The target is the phosphopantetheine attachment site from Pseudonocardiaceae.

Target sequence: MTADISTPTVESIGAWLTERVAEYVDAPKESIASDVPFGEYGLDSVAAFTVCTDIEDHLGLVLEPTVLWDHPTIDALSAFLVGELNTAR

Starting antibody Fv, with the heavy chain (HC) and light chain (LC) each numbered sequentially: VH: EVQLVESGGGLVQPGGSLRLSCAASGFTLSSYSMHWVRQAPGQGLEWVAYISRNSRITSYADSVKGRFTISADTSKNTAYLQMNSLRAEDTAVYYCARWGSGPYPGGFDDALAYWGQGTLVTVSS VL: DIQMTQSPSSLSASVGDRVTITCRASQSYPHLLAWYQQKPGKAPKLLIYSATSLQSGVPSRFSGSRSGTDFTLTISSLQPEDFATYYCQQLDLSSARLTFGQGTKVEIK

Computed backbone of the complex, before any changes:
């Protein structure tokens, strides 16, 4: 059992997601806008599935594999994930 | 104009190897993921392999896993399919294809909008 | 593992007919289905993406729809250039692999 000494926030999840998107699209993280749909950056469906898996591992959540389709910006996804963390507790 | 041109097909004996090339023009390969799809004579389409735009994620059909390797060389704007331990059932026209349809609102591009004309691989004694 | 059943395997139709092709998946994520047209000796051509979205340059007589796990390609008034084989395709998010239906050959008459 690990003690979670920091609770992820919308801001920390958003920063983490920005880094993941930047890695997958091979772009500087400063060029990633949090209110632009993931598909506009050229994030394909296989990469979106990989990001979903990365989120599950990072946050200890179980997610529908369609989560990036349902919440298609960093802002929307970050808000959803914080809500999921609050419910899972 | 987006174009994909496959090459490297030919006749090869079972157990042999062949490397297919997919030369891309009209776009930068590192900006898009790439797929290989094959079609045996008189048969339907079978997806073969995927490589992500940053080349860090690959995926393969069970029928080819462990025998085929997809790769990309961005300096040549070219994707490759290395095919080893070839079998008669690998006989097909091989297409490379790129993601590229516009997203459904709130979705991702999950379709293959651009295709090459294919290269024939025949695996026969 | 998601199974896809495309039906019918072939059909005969006349110019002007309404044609319907169905692709059923046992578990499918609705926004991950595409339809392709292929003519002999040619590469496939994308018609519909995300189950219902018409690809640029595709005539409006083509449409896609979904009801539950049934996905449908409709040609509202068949034209001579529409005699071809049609494939559905989906992304299986459990394995990150694409799968194609077995195809539907649309023939004249």

Nothing here has been measured: all structures and effects on binding are computed predictions.

## Mutant 1: HC P103Y + D110H

HC P103Y + D110H, both in CDR-H3, gives a better predicted binder than the starting design and becomes the baseline. HC Pro103 has no stable contact, whereas the tyrosine reaches target Pro37 and Glu40. HC Asp110 rests against target Ser45, which the histidine only grazes. Elsewhere, HC Asn54 gains a hydrogen bond to the backbone of target Tyr24, and HC Trp99 gains one to target Asp44. Aromatic packing against proline plausibly helps, but neither edit is tested alone.

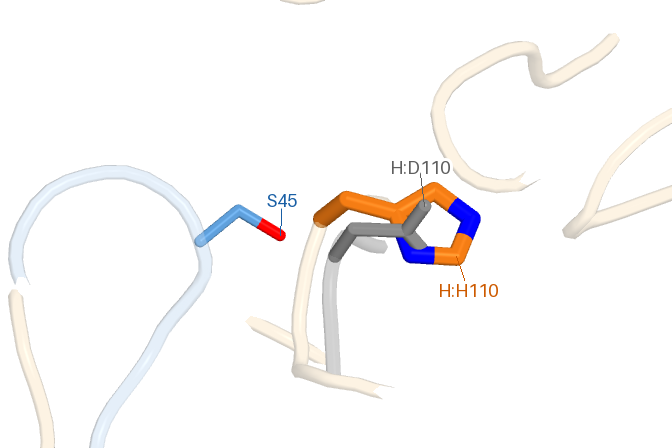
HC D110H beside target Ser45, with the old side chain in gray, the new one in orange and the target in blue. Dashes in these pictures mark polar contacts in a single prediction; some don't hold up in repeat predictions, and the text doesn't count them.

## Mutant 2: HC S52I + G106V

With HC S52I + G106V, the antibody is predicted to bind far more weakly than the baseline. HC Ser52 in CDR-H2 lies against target Tyr24, and HC Gly106 in CDR-H3 brushes target Trp69. The mutant cannot be placed reliably, so its contacts are unknown. Either branched side chain might crowd the interface or distort its loop.

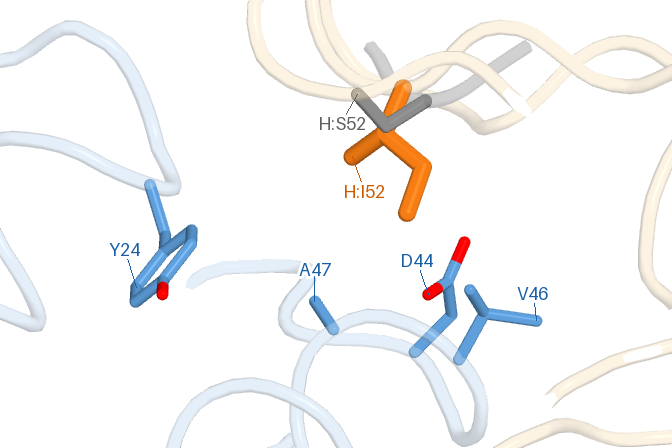
HC S52I with target Tyr24, Asp44, Val46 and Ala47.

## Mutant 3: HC I57V

HC I57V, in CDR-H2, is predicted to be deleterious and is not kept. Isoleucine covers target Tyr24, Ala47 and Thr50, while valine makes only glancing contact with target Val46 and Thr50. Both are hydrophobic, so this patch seems to need the reach of the extra carbon.

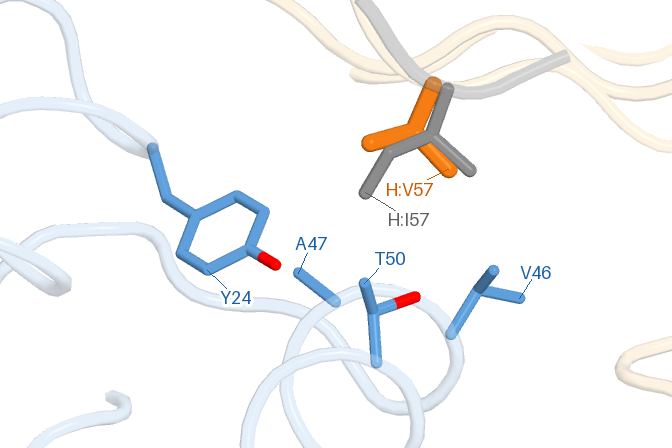
HC I57V with target Tyr24, Val46, Ala47 and Thr50.

## Mutant 4: HC S52E

The single edit HC S52E yields a poorer predicted binder. Although longer than serine, glutamate scarcely meets target Tyr24. Its neighbours HC Arg53 and Asn54 also lose their hydrogen bonds to the target backbone, at Tyr41 and Glu23 respectively, and new packing elsewhere does not compensate. A larger, charged residue appears to unsettle CDR-H2.

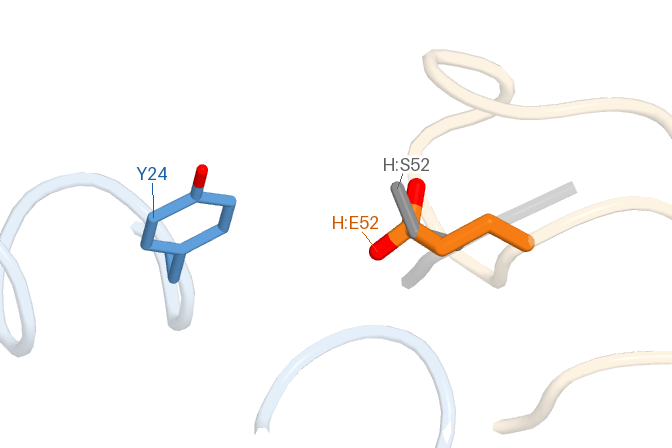
HC S52E beside target Tyr24.

## Mutant 5: HC Y50D + R53Y

The CDR-H2 pair HC Y50D + R53Y is predicted to be strongly deleterious. In the baseline, HC Tyr50 hydrogen-bonds to target Asp44 and contacts Val46, while HC Arg53 lies along target Tyr24 and Val25 and bonds to the Tyr41 backbone. No dependable complex emerges for the mutant. Placing a carboxylate near target Asp44 probably causes repulsion, though losing the arginine may matter as much.

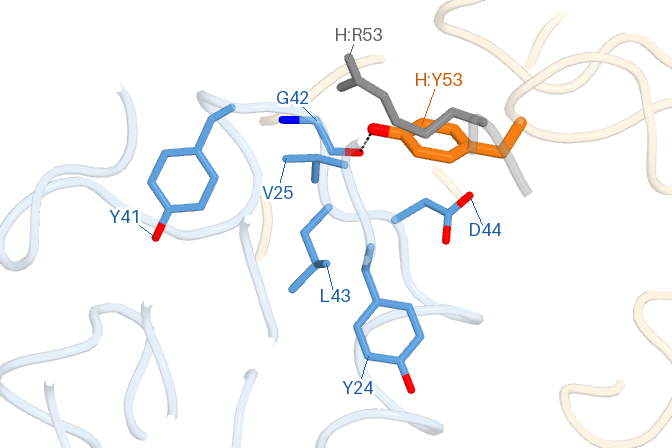
HC R53Y with target residues including Tyr24, Val25 and Tyr41.

## Mutant 6: HC D109E + LC Y29F

Combining HC D109E + LC Y29F produces a much poorer predicted binder. HC Asp109 in CDR-H3 touches target Asp44 and hydrogen-bonds through its backbone to target Ser45. LC Tyr29 in CDR-L1 sits on target Pro65 and Thr66. The edits merely add a methylene and remove a hydroxyl, yet the binding mode becomes uncertain. The old contacts do not explain so large a loss.

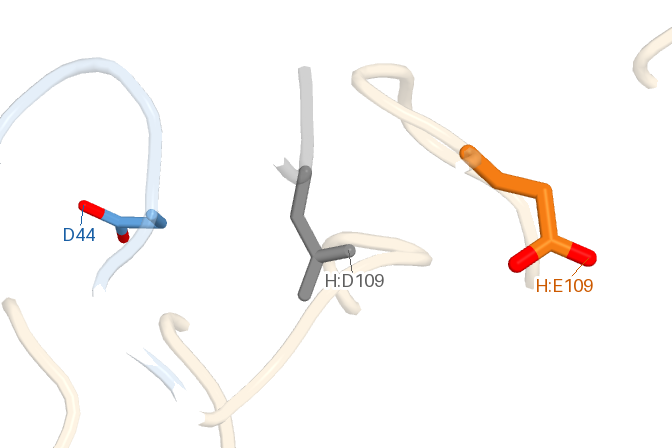
HC D109E near target Asp44, with the mutant superimposed on the baseline pose.

## Mutant 7: HC F108D

The HC F108D mutant is predicted to bind more weakly. This CDR-H3 phenylalanine nestles in a largely hydrophobic pocket that includes target Phe38, Leu43, Ala48, Leu68 and Trp69. Aspartate holds no lasting contact there, presumably because burying its charge is costly. The antibody shifts, and fresh contacts from HC Tyr103 and Tyr104 fail to make up the loss.

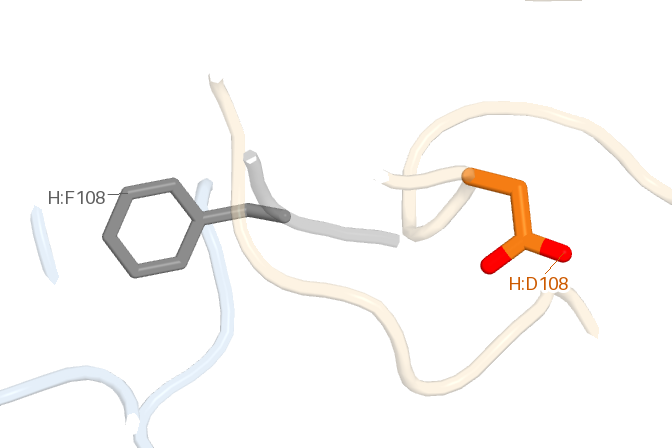
HC F108D, with the baseline antibody laid onto the new pose and no target residue near enough to draw.

## Mutant 8: HC G107R + D109Y

HC G107R + D109Y makes the antibody a far poorer predicted binder. These positions flank HC Phe108: the glycine skims target Gly39 and Trp69, and the aspartate's backbone holds target Ser45. Bulky replacements could keep the loop from seating, but without a trustworthy model of the complex this remains an inference.

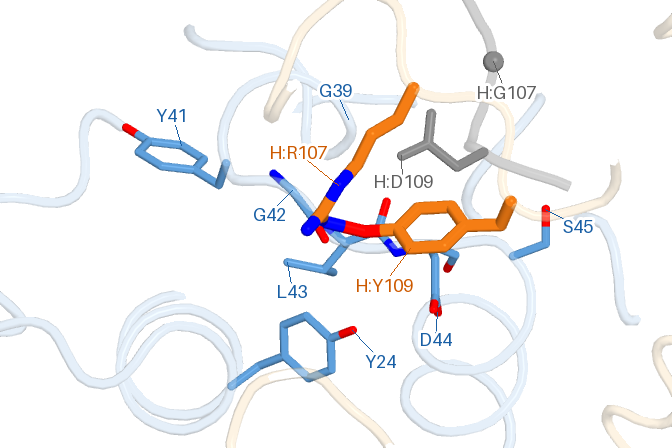
HC G107R + D109Y overlaid on the baseline pose, with target residues including Gly39, Asp44 and Ser45.

## Mutant 9: HC S52R + G102L

For HC S52R + G102L, the predicted effect is severely deleterious. Arginine replaces the serine next to target Tyr24, and leucine replaces a CDR-H3 glycine lightly touching target Gly39. The new contacts cannot be assigned with confidence. Isoleucine, glutamate and arginine at HC position 52 all accompany losses, suggesting limited room, although only glutamate is tested alone.

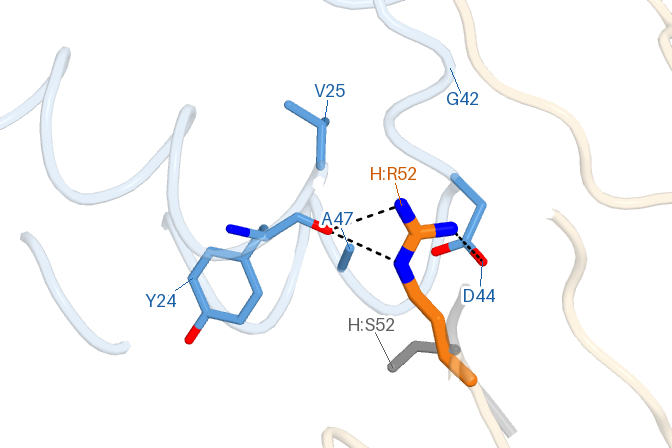
HC S52R with target residues including Tyr24, Val25 and Asp44.

## Mutant 10: HC W99F

The HC W99F mutant is predicted to bind more tightly and becomes the baseline. Tryptophan at this CDR-H3 position both contacts and hydrogen-bonds to target Asp44. Phenylalanine gives up the bond, keeps the packing and also meets target Val46. A smaller, wholly nonpolar ring may fit well enough to outweigh the lost bond.

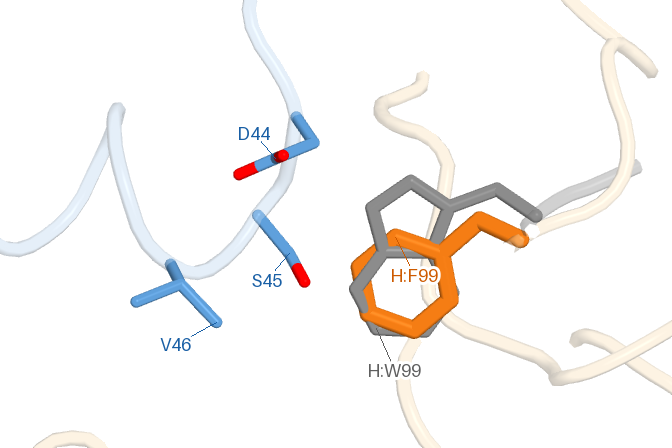
HC W99F with target Asp44, Ser45 and Val46.

## Mutant 11: HC I57E + LC Y29G

HC I57E + LC Y29G is a poorer predicted binder than the new baseline. Glutamate retains the isoleucine's contact with target Thr50 but not those with Tyr24 and Ala47, and glycine forfeits the tyrosine's packing against target Pro65 and Thr66. Both edits strip away nonpolar contact, so either could be responsible.

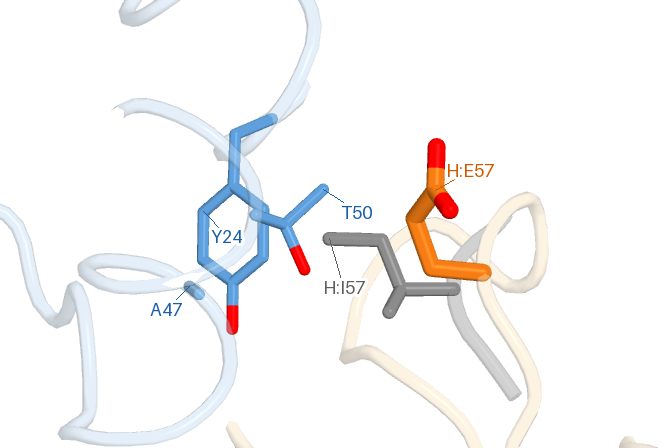
HC I57E with target Tyr24, Ala47 and Thr50.

## Mutant 12: HC D109E + LC H31P

The pair HC D109E + LC H31P is predicted to be beneficial, and both edits are carried forward. HC Glu109 preserves the backbone hydrogen bonds to target Ser45, and HC Phe108 gains one of its own. In CDR-L1, proline loses the histidine's contact with target Trp69, but LC Pro30 takes it up and LC Tyr29 now hydrogen-bonds to target Asp70.

The rigid proline may reposition its loop, though the two contributions cannot be separated. Since HC D109E is tolerated here, LC Y29F becomes the likelier cause of the loss in mutant 6, with the caveat that the baselines differ.

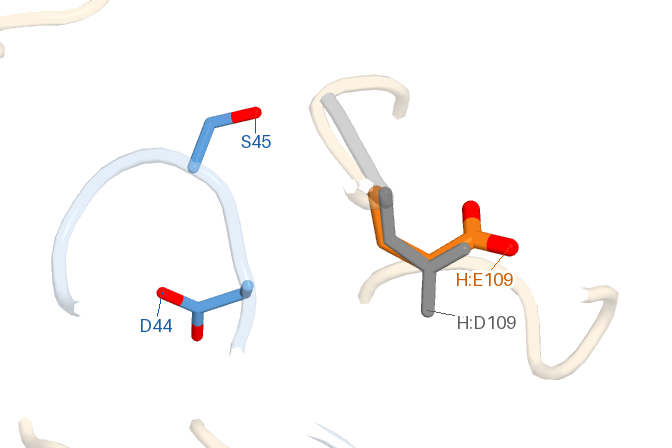
HC D109E with target Asp44 and Ser45.

## Mutant 13: HC F99Y

With HC F99Y, the antibody is predicted to bind much more weakly. Either ring lies against target Asp44, but with tyrosine the HC Phe108 backbone loses its bond to target Ser45, HC Asn54 leaves target Tyr24, and HC Tyr103 leaves target Pro37. Phenylalanine thus outperforms both tryptophan and tyrosine, suggesting that the site accommodates extra bulk or polarity poorly.

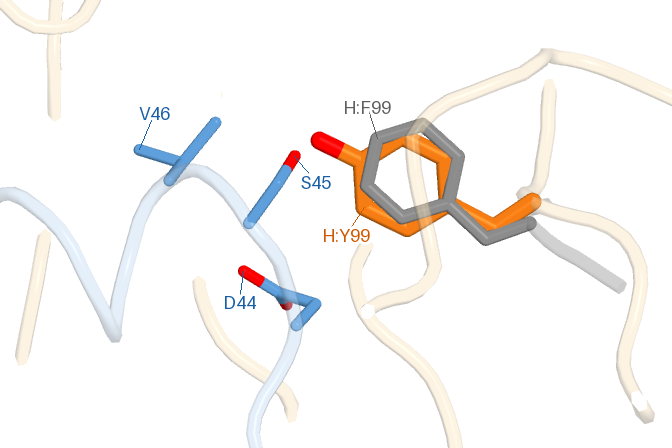
HC F99Y with target Asp44, Ser45 and Val46.

## Mutant 14: HC S33R

HC S33R, in CDR-H1, is predicted to be highly deleterious. Serine hydrogen-bonds to target Asp44, whereas the arginine mutant finds no convincing binding mode. Arginine could in principle pair with the aspartate, but it is probably too long for a gap that serine already spans.

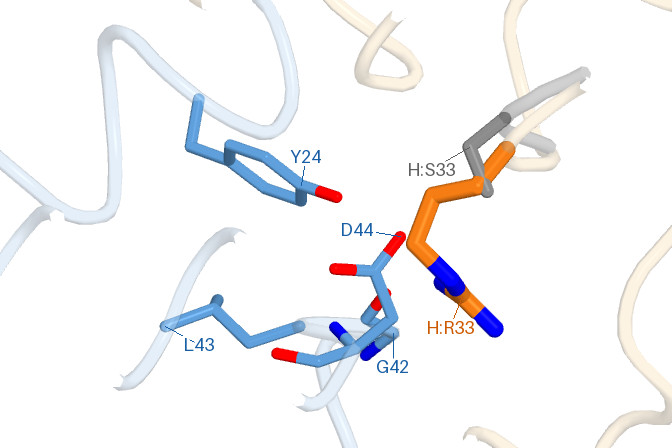
HC S33R superimposed on the baseline pose, with target Tyr24, Gly42, Leu43 and Asp44.

## Mutant 15: HC Y50W + LC L91T

HC Y50W + LC L91T results in a much poorer predicted binder. Tryptophan keeps the tyrosine's contacts, including the hydrogen bond to target Asp44, and adds target Ala47. In CDR-L3, threonine touches target Ser45 as leucine does and also hydrogen-bonds to it. However, HC Ile57 loses target Ala47, and the HC Phe108 backbone loses its bond to target Ser45. The new contacts may displace better ones, although they do not clearly account for the size of the drop.

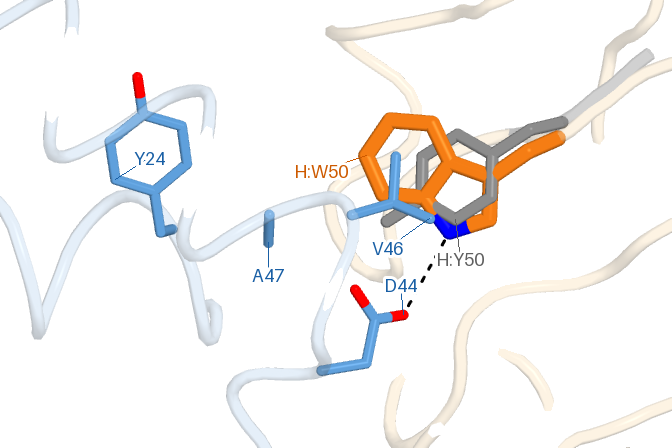
HC Y50W with target Tyr24, Asp44, Val46 and Ala47.

## The resulting design

The best design is mutant 12, which carries HC W99F + P103Y + D109E + D110H and LC H31P. It has a confidently modelled interface and is predicted to bind far more tightly than the starting antibody.

Final sequence: VH: EVQLVESGGGLVQPGGSLRLSCAASGFTLSSYSMHWVRQAPGQGLEWVAYISRNSRITSYADSVKGRFTISADTSKNTAYLQMNSLRAEDTAVYYCARFGSGYYPGGFEHALAYWGQGTLVTVSS VL: DIQMTQSPSSLSASVGDRVTITCRASQSYPPLLAWYQQKPGKAPKLLIYSATSLQSGVPSRFSGSRSGTDFTLTISSLQPEDFATYYCQQLDLSSARLTFGQGTKVEIK

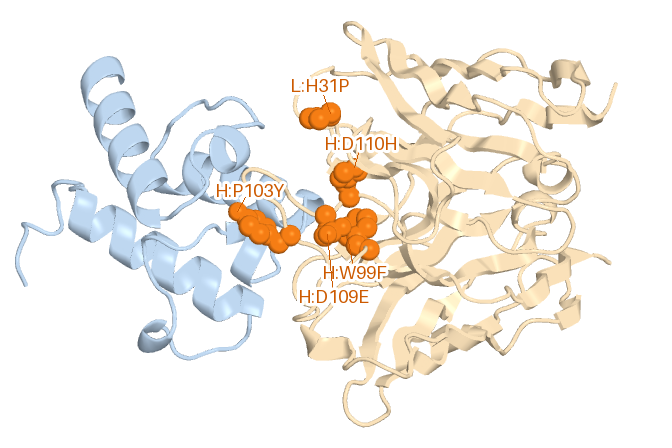
The final complex, with the target in pale blue, the antibody in pale orange and side chains that differ from the start as orange spheres.

The predictions favor a binder that fits closely around target Asp44 and Ser45. The aspartate is best met by neutral hydrogen-bond donors, HC Ser33 and Tyr50, with a plain phenyl ring at HC position 99. The target serine is held by the backbone of HC Phe108 and Glu109, so loop shape probably matters more there than charge.

Around this centre, the favored design fills the hydrophobic pocket with HC Phe108, covers target Tyr24, Ala47 and Thr50 with HC Ile57, and lays HC Tyr103 against target Pro37. HC Arg53 and Asn54 bond to the target backbone, and HC Arg56 forms a salt bridge with target Glu23. LC Pro30, Leu32 and Leu93 offer nonpolar surface to target Trp69, while LC Tyr29 bonds to target Asp70.

The predictions disfavor enlarging HC Ser33 or Ser52, shortening HC Ile57, adding a hydroxyl to HC Phe99 and placing an acid at HC position 108. On the weaker evidence of paired edits, they also argue against replacing HC Tyr50, LC Tyr29 or the CDR-H3 glycines that approach the target.